# Reading a minibinder interface on a phage metallopeptidase domain

The target is a phage metallopeptidase domain-containing protein, or possibly one domain of it: MKIDVLGTKYNLRRVNYNQDEFMRKMNYGGYCDNNTKEIVILNLRSTPDWAEAQEEIIQRMEKCTIRHELVHAFLNESGLQWNSFAPDKAWAKNEEMVDWFAIQFPKMYEAFRLAGGI

The starting binder has 74 residues: GSMSLEEAREAGEELIDLFAFNKKLREALEKAVEEATSVQDLLNRFRQVAQEHPGQRLVGRFIFFELAEKARNN

Modelled complex:
Amino acid sequence: MKIDVLGTKYNLRRVNYNQDEFMRKMNYGGYCDNNTKEIVILNLRSTPDWAEAQEEIIQRMEKCTIRHELVHAFLNESGLQWNSFAPDKAWAKNEEMVDWFAIQFPKMYEAFRLAGGI
Amino acid sequence: GSMSLEEAREAGEELIDLFAFNKKLREALEKAVEEATSVQDLLNRFRQVAQEHPGQRLVGRFIFFELAEKARNN
């Protein structure tokens, strides 16, 4: 699936647990590769941890993971993976902030919509 | 209305049951529920547990932010 991120086409694809060694090794639910412009999302039900989870819970967390990786992609395409004064404090490297945006965005979107800011 | 510690523990356990399928994350969050001495202490422990489980951080932070919202809205 192709997604435009500030003029760059990202390829979003799904993998099962046994198909991506990097994701297994890192215990990730997804990742964004800035060099290849790939977003890879784990099918959570394919994992031992999530095999018996309710489908609604699977879908909620997979959607949240998609938003997390897209926030990374937007920050990367904005040049926010770099910080010459404090390289470890670049916005795109702040996982807590990215998690916050990923988790809260549906609520933020609704607030923007109701207030007429979208 | 502020949430009592017992109400926060119950909300935390519900969130754990719904979302914390990874064994290490689940055990750490359950320990945080058992050991917390206040609502703020429980929130602090949940945030710290999420940080300590980097492969599970999104799930752990999701649970933390949901609990924080419940505590604020009660």

The site is mostly helical. Target Trp50, Ile57, Met61, Cys64, Trp100 and Ile103 offer nonpolar surface, among charged residues that include Asp49, Arg60, Glu96, Asp99 and Lys107. The binder meets them mainly with helix 4, aided by helix 1, the following loop and helix 3.

All structures and outcomes here are a structural model's predictions, plausible but unconfirmed by experiment. Each candidate mutates the binder and is compared with the reference, the best design so far.

## The flanks of the site

With p.Glu66Asp, predicted affinity is lower. Binder Glu66, on helix 4, forms a salt bridge with target Lys107, whereas the mutant cannot be placed reliably on the target. Aspartate keeps the charge with less reach, though that alone may not explain the loss.

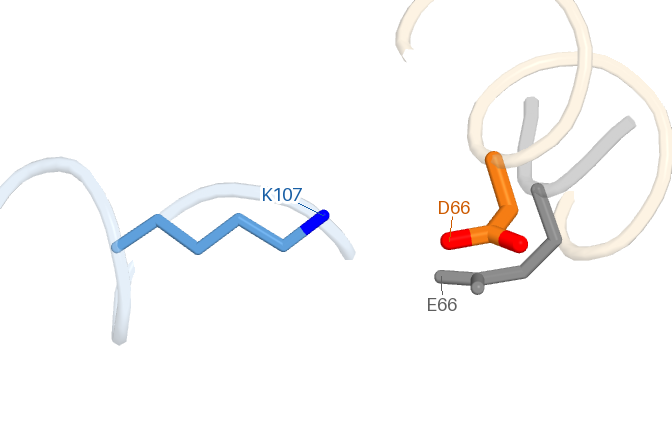
Binder p.Glu66Asp beside target Lys107, with the old side chain gray, the new one orange and the target blue. Dashes in these pictures mark polar contacts in a single prediction; the text counts only contacts that most of the models share.

The pair p.Phe21Tyr + p.Glu66Trp is predicted to be harmless but no improvement, and is not kept. Binder Tyr21 lies against target Asp49, Trp50 and Ala53, as phenylalanine does. Binder Trp66 trades the salt bridge for packing on target Arg60, so that bridge appears replaceable.

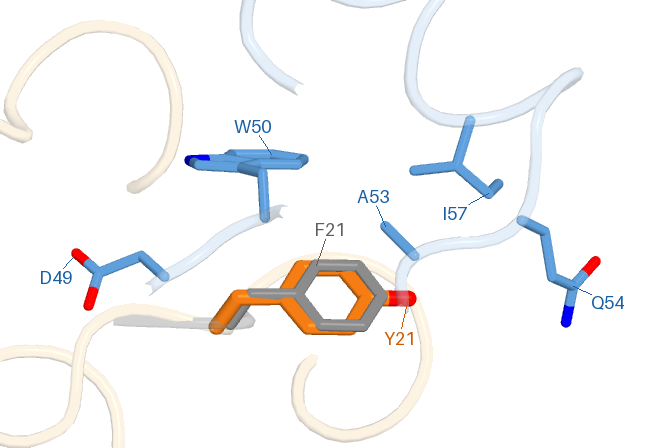
Binder p.Phe21Tyr near target Asp49, Trp50 and Ala53.

Next, p.Asn22Arg + p.Arg47Ile + p.Gly55Asn comes out behind in the prediction. In the reference, binder Asn22 hydrogen-bonds to target Asp49, binder Arg47 pairs with target Glu96, and binder Gly55 grazes target Met26 to Tyr28. No dependable complex emerges to show which change matters.

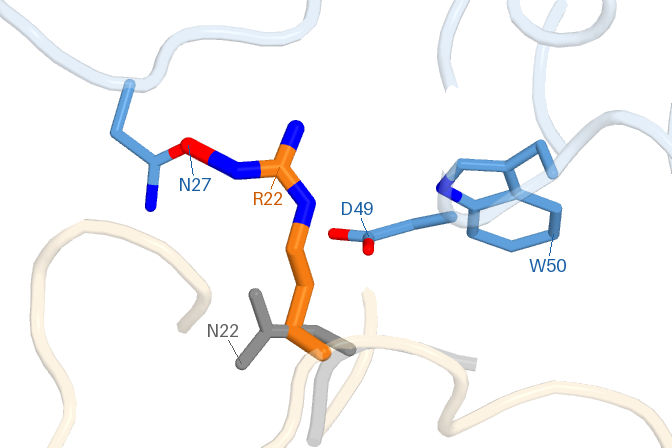
Binder p.Asn22Arg with target Asn27, Asp49 and Trp50.

The candidate p.Phe21Tyr + p.Gly55Thr + p.Glu66Trp is less likely to bind, by the model, and its placement is uncertain. It differs from the harmless pair only by threonine. The binder loop at position 55 may need glycine's small size or backbone freedom.

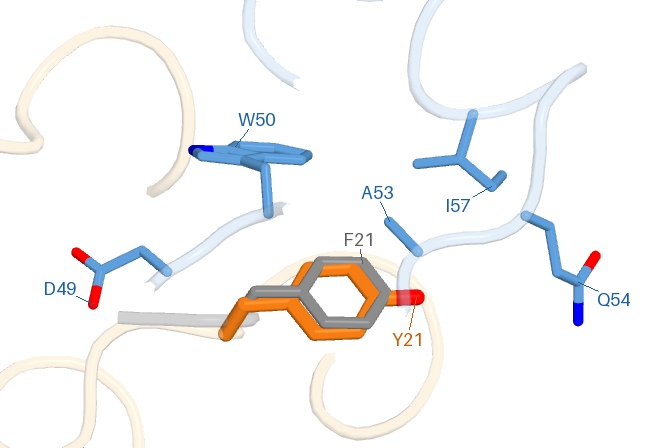
Binder p.Phe21Tyr facing target Asp49, Trp50 and Ala53.

## The middle of helix 4

The mutation p.Phe62Tyr is predicted to be helpful and enters the reference. The ring still meets target Met61 and Ile103, but touches Cys64 in place of Arg60, while binder Leu18 gains contact with target Ile57. Tyrosine preserves aromatic packing and may seat the binder better; no hydrogen bond is seen for its hydroxyl.

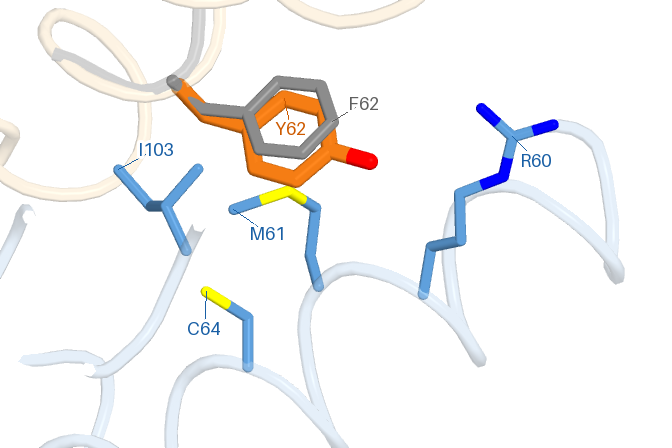
Binder p.Phe62Tyr among target Arg60, Met61, Cys64 and Ile103.

Predicted affinity falls with p.Leu58Arg. Binder Leu58 nestles among target Met61, Cys64, Thr65, Asp99 and Ile103. Arginine hydrogen-bonds to target Thr65 and His68 and forms salt bridges with target Glu69 and Asp99, but leaves Met61 and Ile103. These polar bonds probably fail to repay the lost packing and the cost of stripping water from a charge.

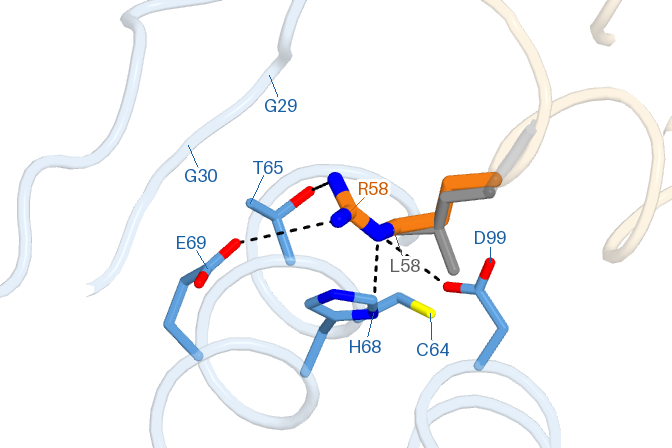
Binder p.Leu58Arg with target Thr65, His68, Glu69 and Asp99.

The combination p.Phe19Ile + p.Leu58Pro + p.Glu69Asp comes out far behind in the prediction, with no trustworthy complex. It alters binder Phe19, which rests on target Ile57 and Met61, and shortens an acid paired with target Lys107. Proline may also distort helix 4, but the effects cannot be separated.

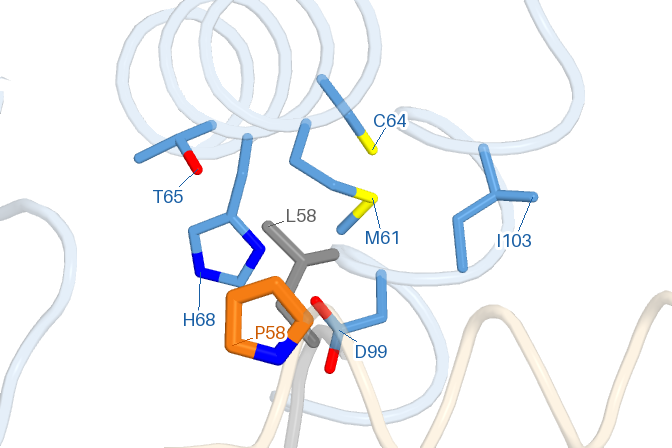
Binder p.Leu58Pro near target Met61, Cys64 and Ile103.

With p.Phe21Lys + p.Val59Phe, predicted affinity is higher, and both mutations carry forward. Binder Val59 reaches only target Trp50, whereas phenylalanine also reaches Leu44 and Met61. Binder Lys21 stays against target Asp49 and Trp50, and binder Gln56 gains a hydrogen bond to the backbone of target Asn27. Fuller nonpolar packing is a plausible cause, although lysine near an acid could contribute.

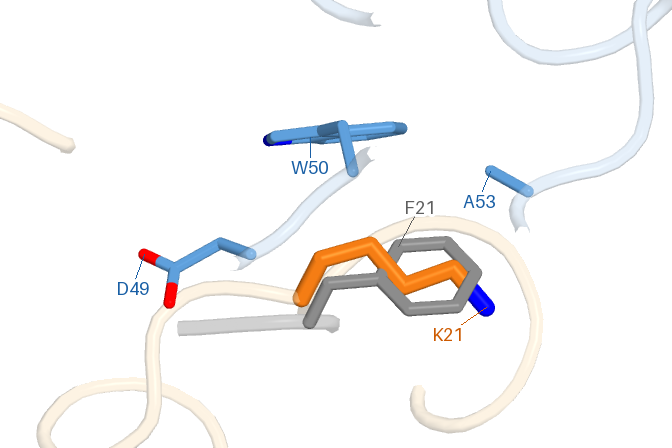
Binder p.Phe21Lys beside target Asp49, Trp50 and Ala53.

By the model, p.Leu58Phe + p.Tyr62Gln is far less likely to bind. Binder Phe58 gains target Met61 but loses Thr65. Binder Tyr62, in this reference, covers target Arg60, Met61 and Ile103; glutamine gives up Arg60. Crowding at the first position or the missing ring at the second could be responsible.

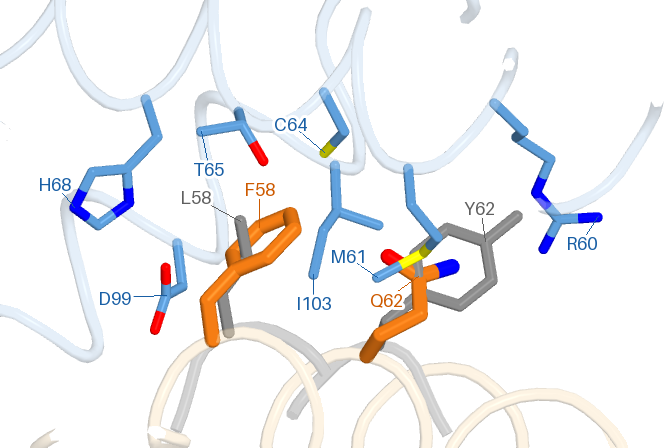
Binder p.Leu58Phe + p.Tyr62Gln with target Arg60, Met61, Thr65 and Ile103.

The pair p.Phe59Leu + p.Tyr62Glu is predicted to be very harmful. The model finds no convincing arrangement, perhaps because both aromatic rings lying against target Met61 from helix 4 are gone and a charge replaces one.

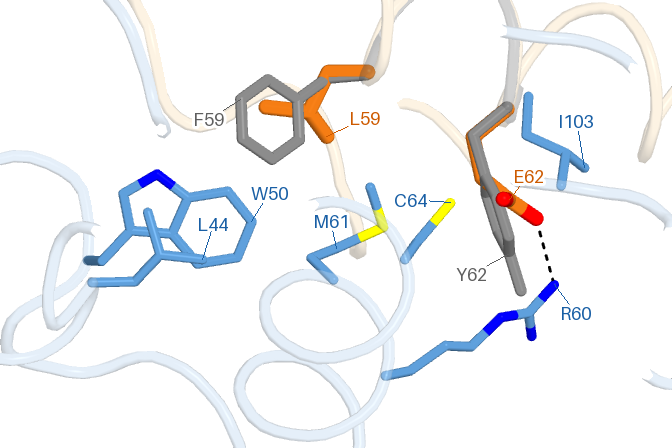
Binder p.Phe59Leu + p.Tyr62Glu near target Leu44, Trp50, Met61 and Ile103.

## Helix 4 along the acidic and nonpolar patches

For p.Arg57Glu + p.Arg61Lys + p.Phe65Ile, predicted affinity is much lower. Binder Glu57 loses arginine's contact with target Glu95 and only brushes Asp99, while binder Lys61 forms salt bridges with target Glu96 and Asp99. Binder Ile65 keeps target Ile103 but loses Trp100. Charge repulsion and lost ring packing are both reasonable suspects.

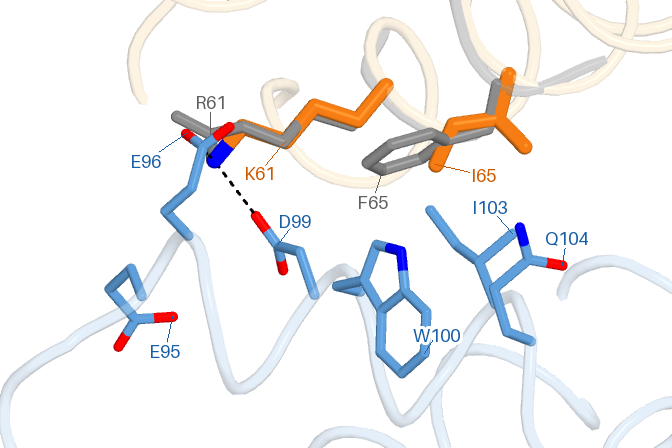
Binder p.Arg61Lys + p.Phe65Ile with target Glu96, Asp99, Trp100 and Ile103.

The candidate p.Arg57Lys + p.Phe59Val + p.Tyr62Gln trails the reference in the prediction. Binder Lys57 gains salt bridges with target Glu95 and Asp99. However, valine loses target Leu44 and Met61, glutamine loses target Arg60, and the hydrogen bond to target Asn27 disappears. The added charge pairs apparently cannot compensate.

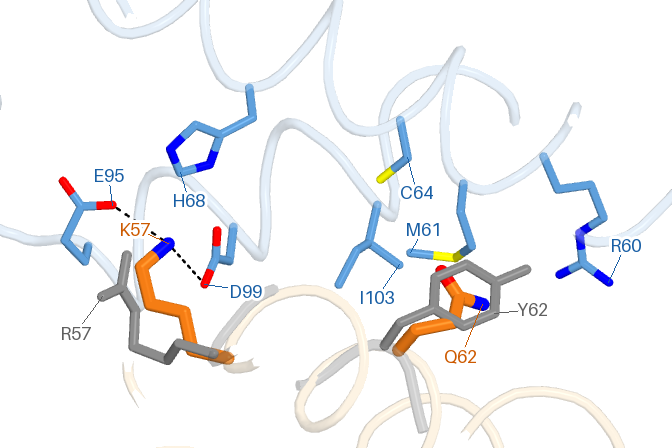
Binder p.Arg57Lys + p.Tyr62Gln near target Arg60, Met61, Glu95 and Asp99.

On its own, p.Leu58Asn is predicted to be harmful. Leucine's packing on target Cys64, Thr65, Asp99 and Ile103 gives way to glancing contact with His68 and Asp99. As with arginine, the result suggests that this pocket prefers a nonpolar occupant.

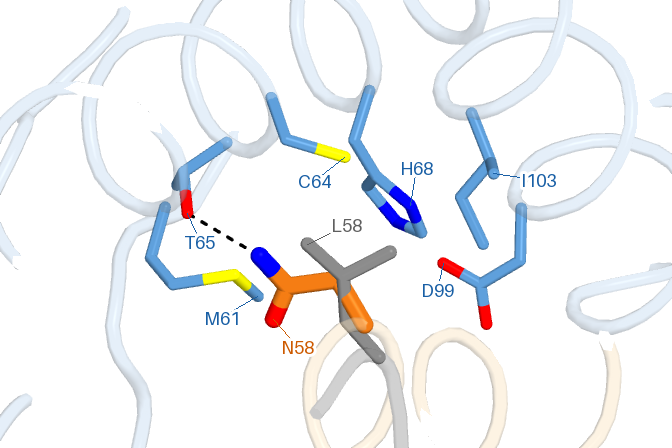
Binder p.Leu58Asn among target Cys64, His68, Asp99 and Ile103.

With p.Leu58Gln + p.Phe59Leu, the design is much less likely to bind, by the model, and has no reliable placement. An amide replaces the pocket's leucine, and the ring spanning target Leu44, Trp50 and Met61 is removed. Either could contribute.

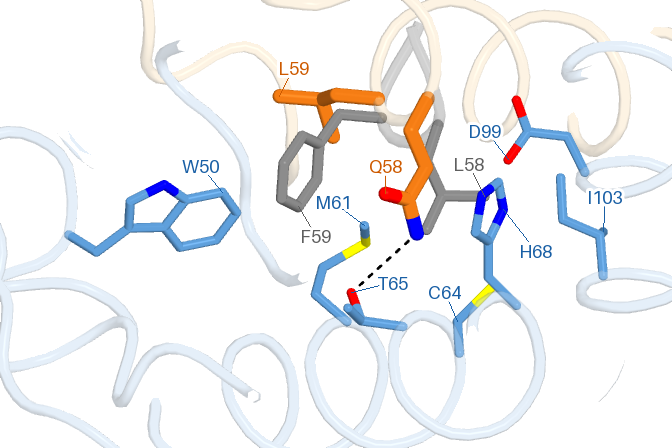
Binder p.Leu58Gln + p.Phe59Leu with target Trp50, Met61, Cys64 and Ile103.

The single mutation p.Tyr62Glu lowers predicted affinity sharply. Glutamate still touches target Met61 and Ile103, and both it and binder Glu66 gain salt bridges with target Arg60. A carboxylate is probably a poor substitute for a broad ring on this largely nonpolar surface, even with a partner charge nearby.

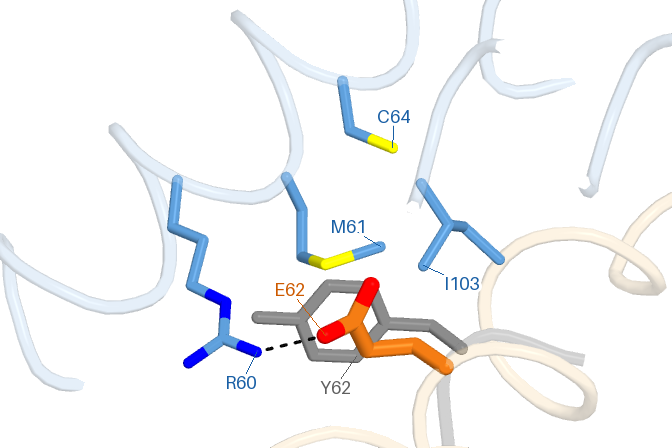
Binder p.Tyr62Glu beside target Arg60, Met61 and Ile103.

## The binder's outer surface and its contact face

The charge reversal p.Glu27Lys comes out about level in the prediction, so the reference stands. Neither side chain at this helix 2 position makes lasting contact with the target, which likely explains the indifference.

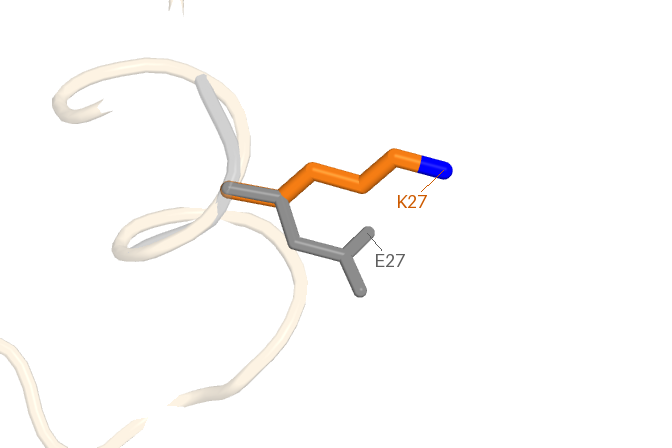
Binder p.Glu27Lys, with no target residue close enough to draw.

Predicted affinity is far lower with p.Phe19Arg + p.Leu58His, and the model cannot settle on a complex. Binder Phe19 normally lies on target Ile57, Arg60 and Met61, where arginine might lose packing and meet a like charge. Histidine also brings polarity to the leucine pocket, so the cause remains ambiguous.

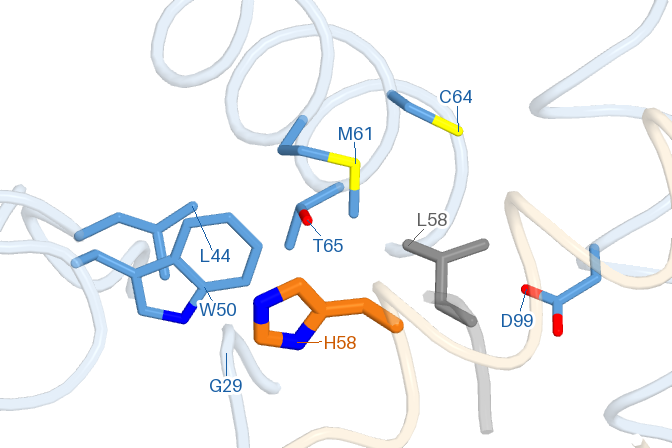
Binder p.Leu58His near target Met61, Cys64, Thr65 and Asp99.

The candidate p.Glu27Lys + p.Gln40Glu + p.Phe65Tyr comes out ahead in the prediction and becomes the reference. Binder Tyr65 keeps phenylalanine's contacts with target Trp100 and Ile103, and binder Leu58 gains target His68. Binder positions 27 and 40 have no stable target contact before or after. Since p.Glu27Lys alone is neutral, the other mutations are likelier causes, but the contacts do not clearly explain the gain.

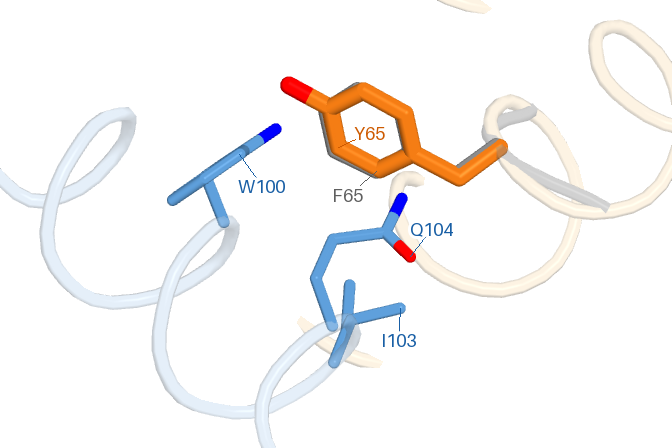
Binder p.Phe65Tyr with target Trp100, Ile103 and Gln104.

The pair p.Gly55Leu + p.Tyr65Ile is predicted to be strongly harmful. Binder Leu55 packs against target Asn27, which glycine only skims, and binder Glu69 gains a hydrogen bond to target Gln104. Yet binder Ile65 loses target Trp100, and binder Lys21 loses a contact with target Ala53 present in this reference. Both a constrained loop and a missing ring would fit the earlier results.

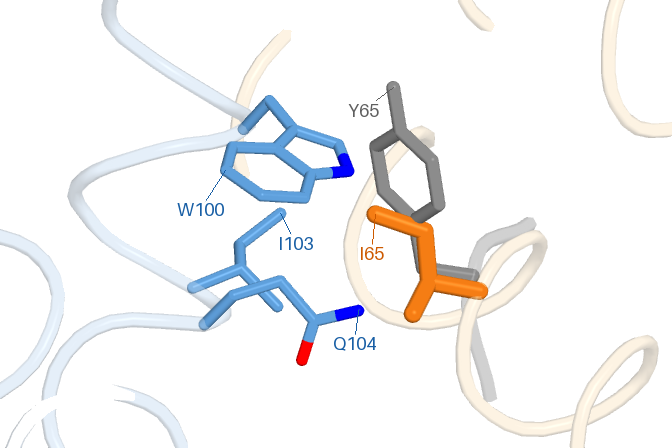
Binder p.Tyr65Ile beside target Trp100, Ile103 and Gln104.

## The whole interface

The best design carries p.Phe21Lys + p.Glu27Lys + p.Gln40Glu + p.Val59Phe + p.Phe62Tyr + p.Phe65Tyr. It comes out far ahead of the start in the prediction, with a confidently modelled interface.

Its sequence is: GSMSLEEAREAGEELIDLFAKNKKLRKALEKAVEEATSVEDLLNRFRQVAQEHPGQRLFGRYIFYELAEKARNN

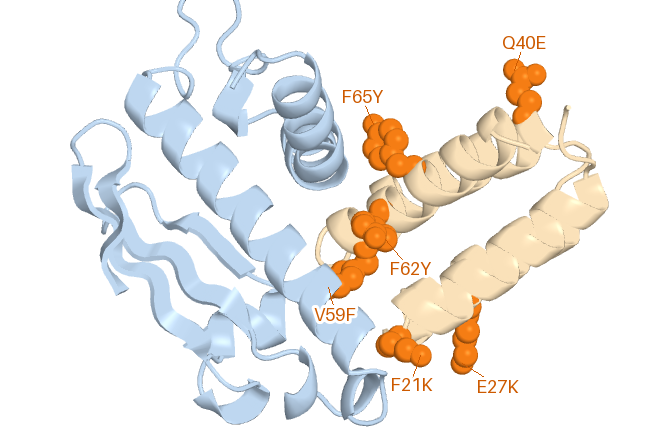
The final complex, with the target pale blue, the binder pale orange and side chains that differ from the start as orange spheres.

The predictions favor a binder whose helix 4 presents leucine and aromatic rings. Binder Leu58 suits the pocket around target Cys64 and Ile103, and binder Tyr62 covers target Arg60, Met61 and Ile103; single mutations support both choices. Evidence from combined mutations favors binder Phe59 against target Leu44, Trp50 and Met61, a ring at binder position 65 against target Trp100, and binder Phe19 against target Ile57.

Around this core, the favored design keeps complementary charges: binder Arg47, Arg57 and Arg61 face target Glu95, Glu96 and Asp99 as a group, while binder Glu66 and Glu69 pair with target Lys107. It also keeps binder Gly55, next to the Gln56 that bonds to target Asn27.

The predictions argue against polar residues at binder position 58, removing the rings at 59, 62 or 65, enlarging Gly55, and shortening Glu66 to aspartate. Above all, they disfavor trading nonpolar packing in the core for extra salt bridges.